The starting design is an antibody Fv that sits against a TrbM/KikA/MpfK family conjugal transfer protein from Enterobacteriaceae. Every structure and binding outcome here comes from a computer prediction rather than an experiment.

Target: PCKTLACMVAKSGGEFGSVGDSDCSGSIADFFNIGKKNKHGFLPKHTADARKEFLRECSGAEQNTAAVSRVISMFGRIRKD

Starting design: VH: EVQLQQSGPVLVKPGASVKISCKASGYTFTDDNMHWVRQSNGKSLEWIGRIDPKNGKTSYKHNFKDKASLTVDKSSSTAYMELHSLTSEDSAVYYCARWFLSYWGQGTTLTVSS VL: QAVVTQESALTTSPGETVTLTCRSSTGAVPYLRITNWVQEKPDHLFTGLIAGTLFLLPGVPARFSGSLIGDKAALTITGAQTEDEAIYFCALLYKKYVVFGGGTKLTVL

Folding the sequences together gives this model.
């Protein structure tokens, strides 16, 4: 979870494919693989909540609330394949 | 606990080659790239390159492409850097580092002296 | 090839707030780069502080924070302490390579 948070913060800065691409690609996939849906389709709000809980599993997340909020604001509701 | 234990100090003559080791413990070795960095006598840090331990794929800074060769041994969780055609300008402390350069080995002092 | 610039030296006093900056010659830091901050203390002791520009590493004192100020990455120490006397390097992780800044020697008097 900590590596995923650091990688998603880097992604929030714009370009995803930097030198850290091979360092981050798996961690970024882990974040976006979290999704919630029901019979009516994708649930953006529930997805954002689940992704936020995942990032909060990082032992440093309490010291990094601004970073968590930024990542969830930008990517928490996004459906990605 | 994550640890990166490097091999001991090395003294060699110009023209020699050396191989520095970095033994990893406390994490799954193949989950993260290993970076190599040097520092010459209190000067700035220079990134040498990195290796993906899953597949052995490497990237090097241009000026180190012919100087350094990075390898891994998955069975021993050890990364290696071989340095070639050494000159006195290669005298430095060499480090391995992982996780966005957050966790560093203790350093290996290389002295190239005639 | 990119050049990463830091202040060569800064002096502060215990309790003061000090900000170290990190700038790339190839453009603004905020939109492209993983910026990491590393502390070097005597006997070659390197410790990571900040990853991904903003992420405070576990175990690092809360007085350290990372940010973006204009086109630069920044490391701020809020309430500097005497043990914070050290050399601070930033590293910008580019697509194919990593570039370190020259380091900032912080003196706390």
């Amino acid at each position: 979870p900590c590596k995923t948070l650091a990688c998603m913060v880097a992604k929030s800065g714009g370009e995803f494919g930097s030198v850290g691409d091979s360092d981050c690609s798996g961690s970024i996939a882990d974040f976006f693989n979290i999704g919630k849906k029901n019979k009516h389709g994708f649930l953006p709000k529930h997805t954002a909540d689940a992704r936020k809980e995942f990032l909060r599993e990082c032992s440093g997340a309490e010291q990094n609330t601004a970073a968590v909020s930024r990542v969830i604001s930008m990517f928490g509701r996004i459906r990605k394949d | 606990e994550v640890q990166l234990q490097q091999s001991g100090p090395v003294l060699v003559k110009p023209g020699a080659s050396v191989k520095i080791s970095c033994k990893a413990s406390g994490y799954t070795f193949t989950d993260d790239n290993m970076h190599w960095v040097r520092q010459s006598n209190g000067k700035s840090l220079e990134w040498i390159g990195r290796i993906d331990p899953k597949n052995g794929k490497t990237s090097y800074k241009h000026n180190f492409k012919d100087k350094a060769s990075l390898t891994v041994d998955k069975s021993s969780s050890t990364a290696y850097m071989e340095l070639h055609s050494l000159t006195s300008e290669d005298s430095a402390v060499y480090y391995c580092a992982r996780w966005f350069l957050s966790y560093w080995g203790q350093g290996t002092t290389l002295t190239v002296s005639s | 090839q990119a050049v990463v610039t830091q202040e060569s030296a800064l002096t502060t006093s215990p309790g003061e707030t000090v900000t170290l900056t990190c700038r790339s010659s190839t453009g603004a830091v905020p939109y492209l780069r993983i910026t990491n901050w590393v502390q070097e203390k005597p006997d070659h002791l390197f410790t990571g502080l900040i990853a991904g520009t903003l992420f405070l590493l576990p175990g690092v004192p809360a007085r350290f924070s990372g940010s973006l100020i204009g086109d630069k990455a920044a490391l701020t120490i809020t309430g500097a302490q005497t043990e914070d006397e050290a050399i601070y390097f930033c590293a910008l992780l580019y697509k194919k390579y990593v570039v370190f800044g020259g380091g900032t020697k912080l003196t706390v008097l």

Residues are numbered sequentially along each chain, not by an antibody scheme. Heavy-chain W99 and F100 lie against the target's first helix, around A6, while heavy-chain D32 forms a salt bridge with its K3 and heavy-chain N33 hydrogen-bonds to its S22 and D23. Light-chain F55 covers the target's L5, A6, C58 and N64. This is our first working design.

As far as predicted binding goes, light-chain Y94V with K95S is neutral. In CDR-L3, Y94 only grazes the target's S18 to G20, and valine makes no lasting contact. K95's backbone hydrogen bond to the target's V19 also goes, at little apparent cost. The working design stays.

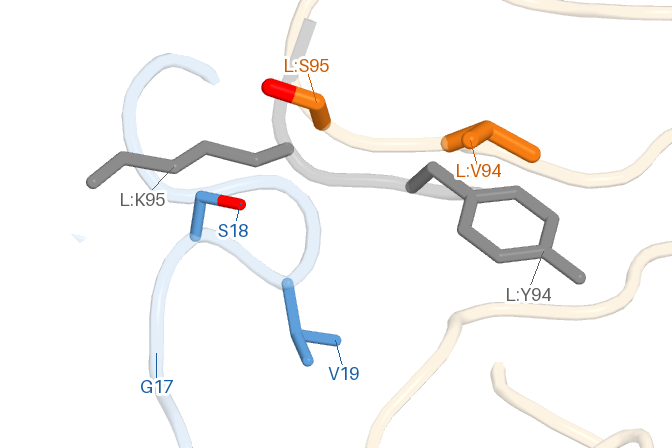
Light-chain K95S and Y94V near target G17, S18 and V19, with old side chains gray, new ones orange and target residues blue. Throughout, dashed lines are the polar contacts of just the one model drawn; a bond that most other predictions lack is treated as absent in the text.

If we introduce light-chain F55Y and Y94W, the model shows looser binding. It cannot place this candidate reliably, so there are no new contacts to read. An added hydroxyl may suit F55's largely nonpolar patch poorly, but the bulkier tryptophan could also be responsible. Both are dropped.

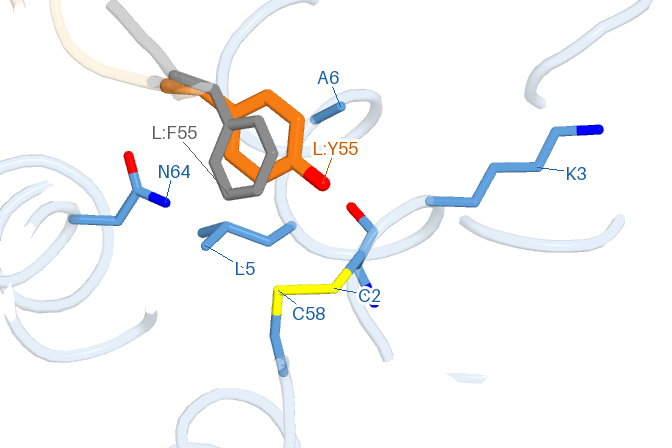
Light-chain F55Y with target C2, K3, L5, A6, C58 and N64.

With heavy-chain W99F and light-chain L93W, predicted affinity is seemingly higher than the working design's. The smaller ring at 99, in CDR-H3, still meets the target's C2, K3 and A6. Where L93 barely reached the target, tryptophan spreads over V19, G20 and D23. That added surface is a plausible cause, though neither substitution is tested alone. Both carry forward.

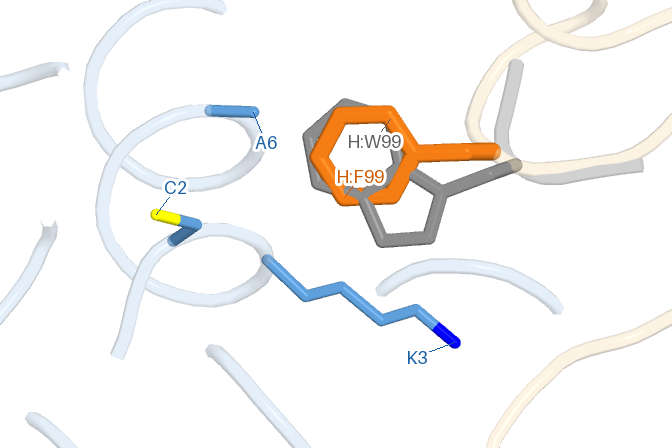
Heavy-chain W99F with target C2, K3 and A6.

If light-chain T35A and L57I are introduced, the computed verdict is improvement. Position 35 has no stable target contact either way, and isoleucine at 57 brushes the target's Q63 just as leucine does. The contacts do not explain the gain, but both join the working design.

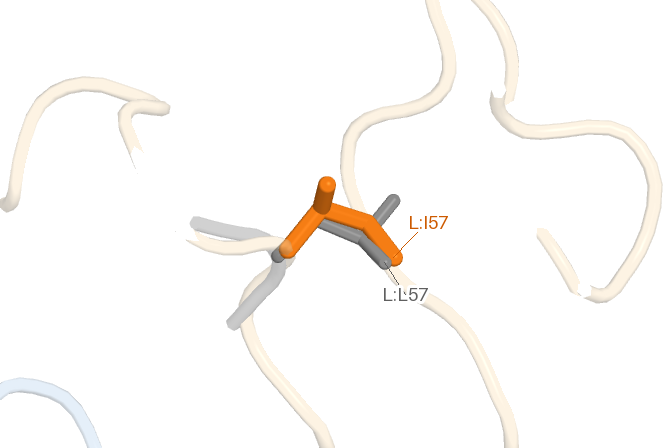
Light-chain L57I, with no target residue close enough to draw.

Heavy-chain F99W with light-chain F55Y and W93Y appears to impair predicted binding severely. Position 99 trades the target's C2 for A6, Y55 loses its V9, and Y93 hydrogen-bonds to its D23 instead of lying against it. The new bond may be poor compensation for lost nonpolar contact. None is kept.

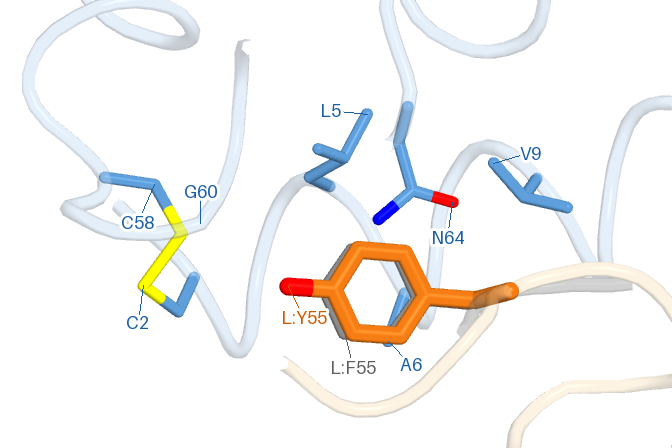
Light-chain F55Y with target C2, L5, A6, V9, C58, G60 and N64.

The modelled effect of heavy-chain R50H with light-chain Y94T and Y97S, judged against the working design, is an improvement. In CDR-H2, arginine's hydrogen bond to the target's S22 gives way to a histidine that rests against V19 and bonds to D23. A compact polar ring may suit this mixed surface, though the smaller light-chain residues, now skimming the target's G17 and V19, may contribute. All three carry forward.

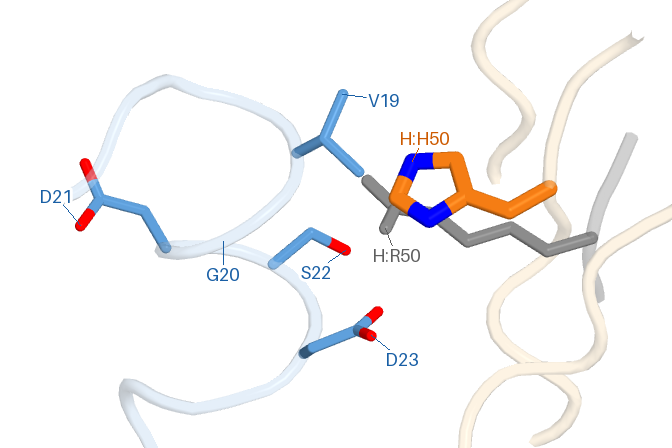
Heavy-chain R50H with target V19 through D23.

For predicted binding, heavy-chain H35N with light-chain F55L and W93I is strongly detrimental. N35 loses histidine's hydrogen bond to the target's D23, L55 misses V9, and I93 retains only a trace of tryptophan's contact. Heavy-chain H50's contacts and the salt bridge to the target's K3 vanish too. Shrinking these side chains together probably undersupports the interface, and the candidate is set aside.

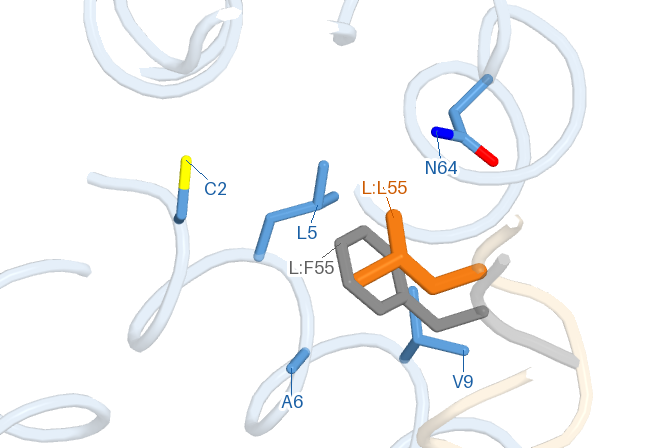
Light-chain F55L with target C2, L5, A6, V9 and N64.

If we introduce light-chain I34R and P58Y, we see much looser binding in the model. I34, in CDR-L1, nestles against the target's A10 and G14 to F16. Arginine bonds to the G14 backbone but gives up E15, despite their opposite charges. Y58 adds the target's S59 to proline's contact with G60. Meanwhile, heavy-chain hydrogen bonds to the target's S22 backbone and D23 disappear, suggesting that the larger residues disturb the fit. Neither is kept.

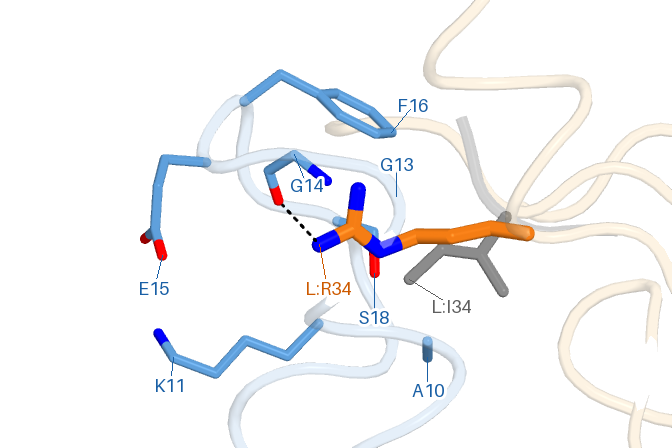
Light-chain I34R with target A10, K11, G13 to F16 and S18.

Seemingly, the heavy-chain H35K variant has about the same predicted affinity as the working design. Lysine turns a hydrogen bond to the target's D23 into a salt bridge, while heavy-chain H50 switches its bond from D23 to S22. Such reshuffling, and the cost of pulling charges out of water, may cancel any gain. H35 stays.

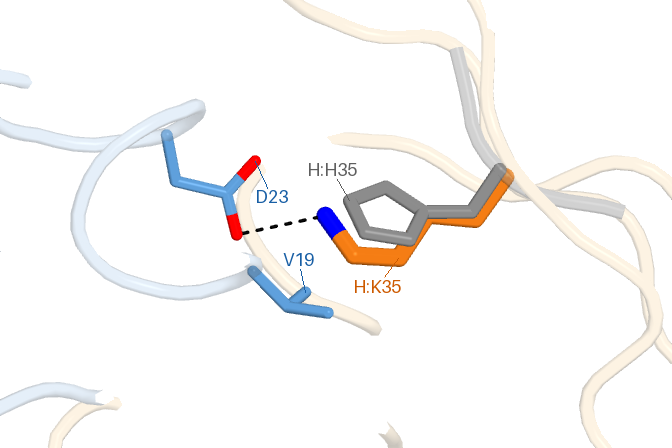
Heavy-chain H35K with target V19 and D23.

If heavy-chain F99W and light-chain S97Y are introduced, the predicted verdict is impairment. Both restore starting residues, and neither changes its own contacts: 99 meets the target's C2, K3 and A6, and 97 grazes V19. Neighbouring contacts with the target's K3, G14 and D23 slip, perhaps because of the added bulk. The smaller residues remain.

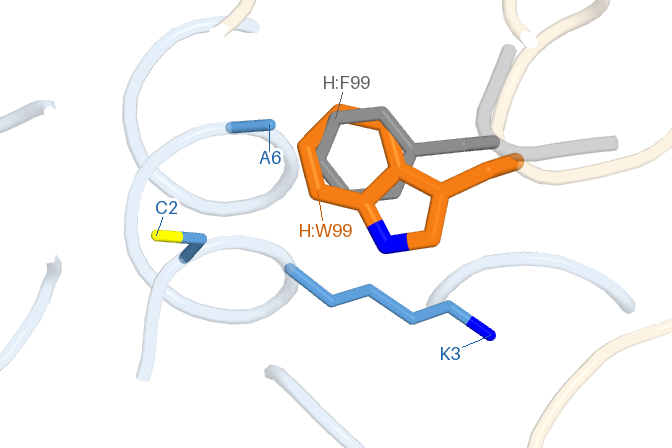
Heavy-chain F99W with target C2, K3 and A6.

Heavy-chain H50F with F100I appears to leave modelled binding about the same. F50 lies against the target's V19 and S22 but cannot make histidine's bond to D23. I100 only skims A6, C7 and C24, where phenylalanine sits firmly. The changes may offset each other or may both be mild, and neither is adopted.

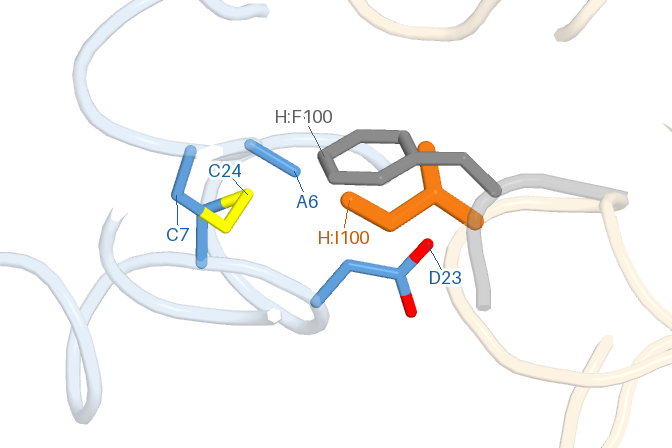
Heavy-chain F100I with target A6, C7, D23 and C24.

The predicted effect of light-chain L56W on binding is a reduction. This CDR-L2 position keeps its contact with the target's Q63 and its backbone bond to N64, and even gains G60. However, light-chain F55 shifts off the target's V9, and light-chain G59 loses its backbone bond to Q63. The large ring seems to displace its neighbours, so leucine stays.

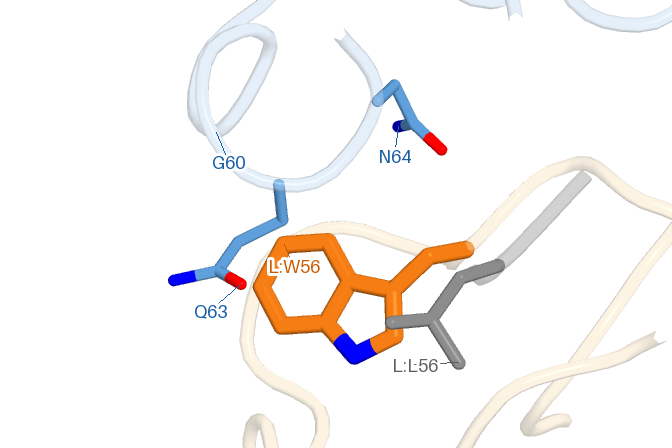
Light-chain L56W with target G60, Q63 and N64.

As far as computed binding goes, heavy-chain H50Y and F100I with light-chain G52Q are highly detrimental. Y50 bonds to the target's S22 instead of D23, and I100 again makes only glancing contact. Q52 presses against the target's A6 and A10, where glycine leaves room. Since F100I is tolerated alongside another aromatic at 50, crowding by glutamine is the leading suspect. All three are dropped.

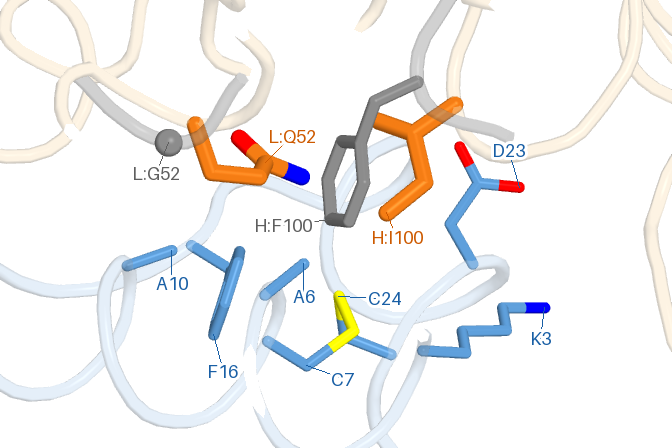
Heavy-chain F100I and light-chain G52Q with target K3, A6, C7, A10, F16, D23 and C24.

If we introduce heavy-chain F99D and F100Y, the prediction is far looser binding, with no dependable placement on the target. The original rings cover the target's C2, K3, A6, C7 and C24. Although K3 offers a positive charge, an aspartate and a hydroxyl probably fit this mostly nonpolar patch badly. The working design stands.

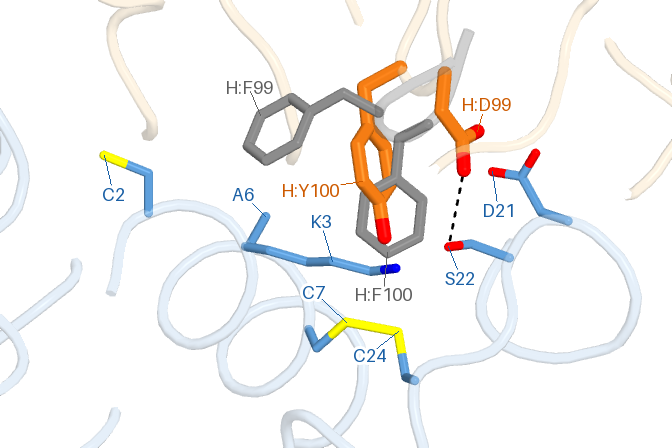
Heavy-chain F100Y and F99D with target C2, K3, A6, C7, D21, S22 and C24.

With heavy-chain H50Y and light-chain Y31P, predicted affinity is seemingly unchanged. Y50 keeps the target's V19 and bonds to S22 in place of D23, while position 31 stays on the fringe of E15. Neither is adopted, but this tolerance adds to the suspicion of light-chain G52Q.

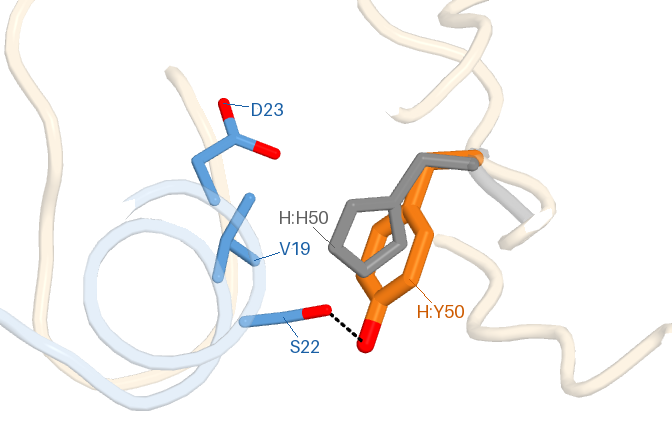
Heavy-chain H50Y with target V19, S22 and D23.

If heavy-chain F100M is introduced, the computed verdict is improvement. Methionine keeps the target's A6 and C24 but lets go of C7, and heavy-chain H50 loses its bond to D23. Lost contacts cannot explain a gain, though a flexible nonpolar chain may settle here more comfortably than a rigid ring. The substitution is kept.

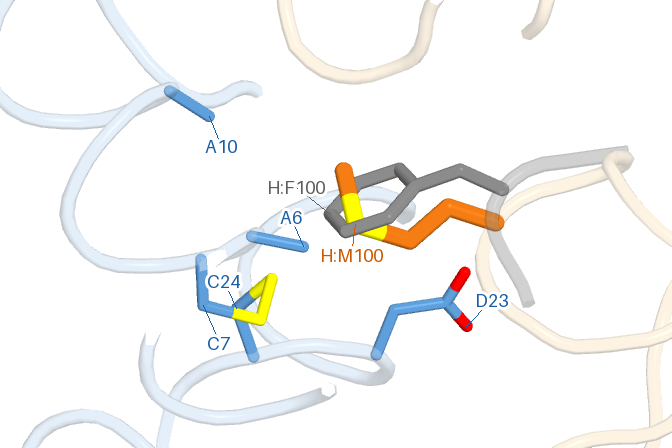
Heavy-chain F100M with target A6, C7, A10, D23 and C24.

The best design overall carries heavy-chain R50H, W99F and F100M, and light-chain T35A, L57I, L93W, Y94T and Y97S. Its predicted binding is far better than the start's, and its interface is modelled with confidence.

Final design: VH: EVQLQQSGPVLVKPGASVKISCKASGYTFTDDNMHWVRQSNGKSLEWIGHIDPKNGKTSYKHNFKDKASLTVDKSSSTAYMELHSLTSEDSAVYYCARFMLSYWGQGTTLTVSS VL: QAVVTQESALTTSPGETVTLTCRSSTGAVPYLRIANWVQEKPDHLFTGLIAGTLFLIPGVPARFSGSLIGDKAALTITGAQTEDEAIYFCALWTKKSVVFGGGTKLTVL

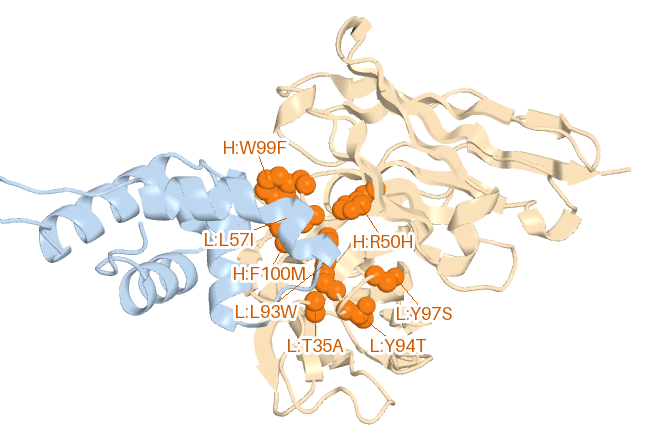
The final complex, with the target pale blue, the binder pale orange and side chains that differ from the start as orange spheres.

So what does this target want? Along its first helix, the predictions favor well-fitted nonpolar side chains: phenylalanine at heavy-chain 99 and light-chain 55, methionine at heavy-chain 100 and isoleucine at light-chain 34. Around the target's V19 to D23, they favor a broad tryptophan at light-chain 93 and a ring at heavy-chain 50. Polar partners complete the interface, with heavy-chain D32 facing the target's K3, and heavy-chain N33 and H35 facing its D23.

The predictions argue against extra bulk at light-chain 56, and probably at light-chain 34 and 52. They also discourage added polarity at heavy-chain 99 and 100 or light-chain 55. Most of these preferences come from combined substitutions and remain tentative, but more contacts or a new salt bridge do not by themselves bring better predicted binding.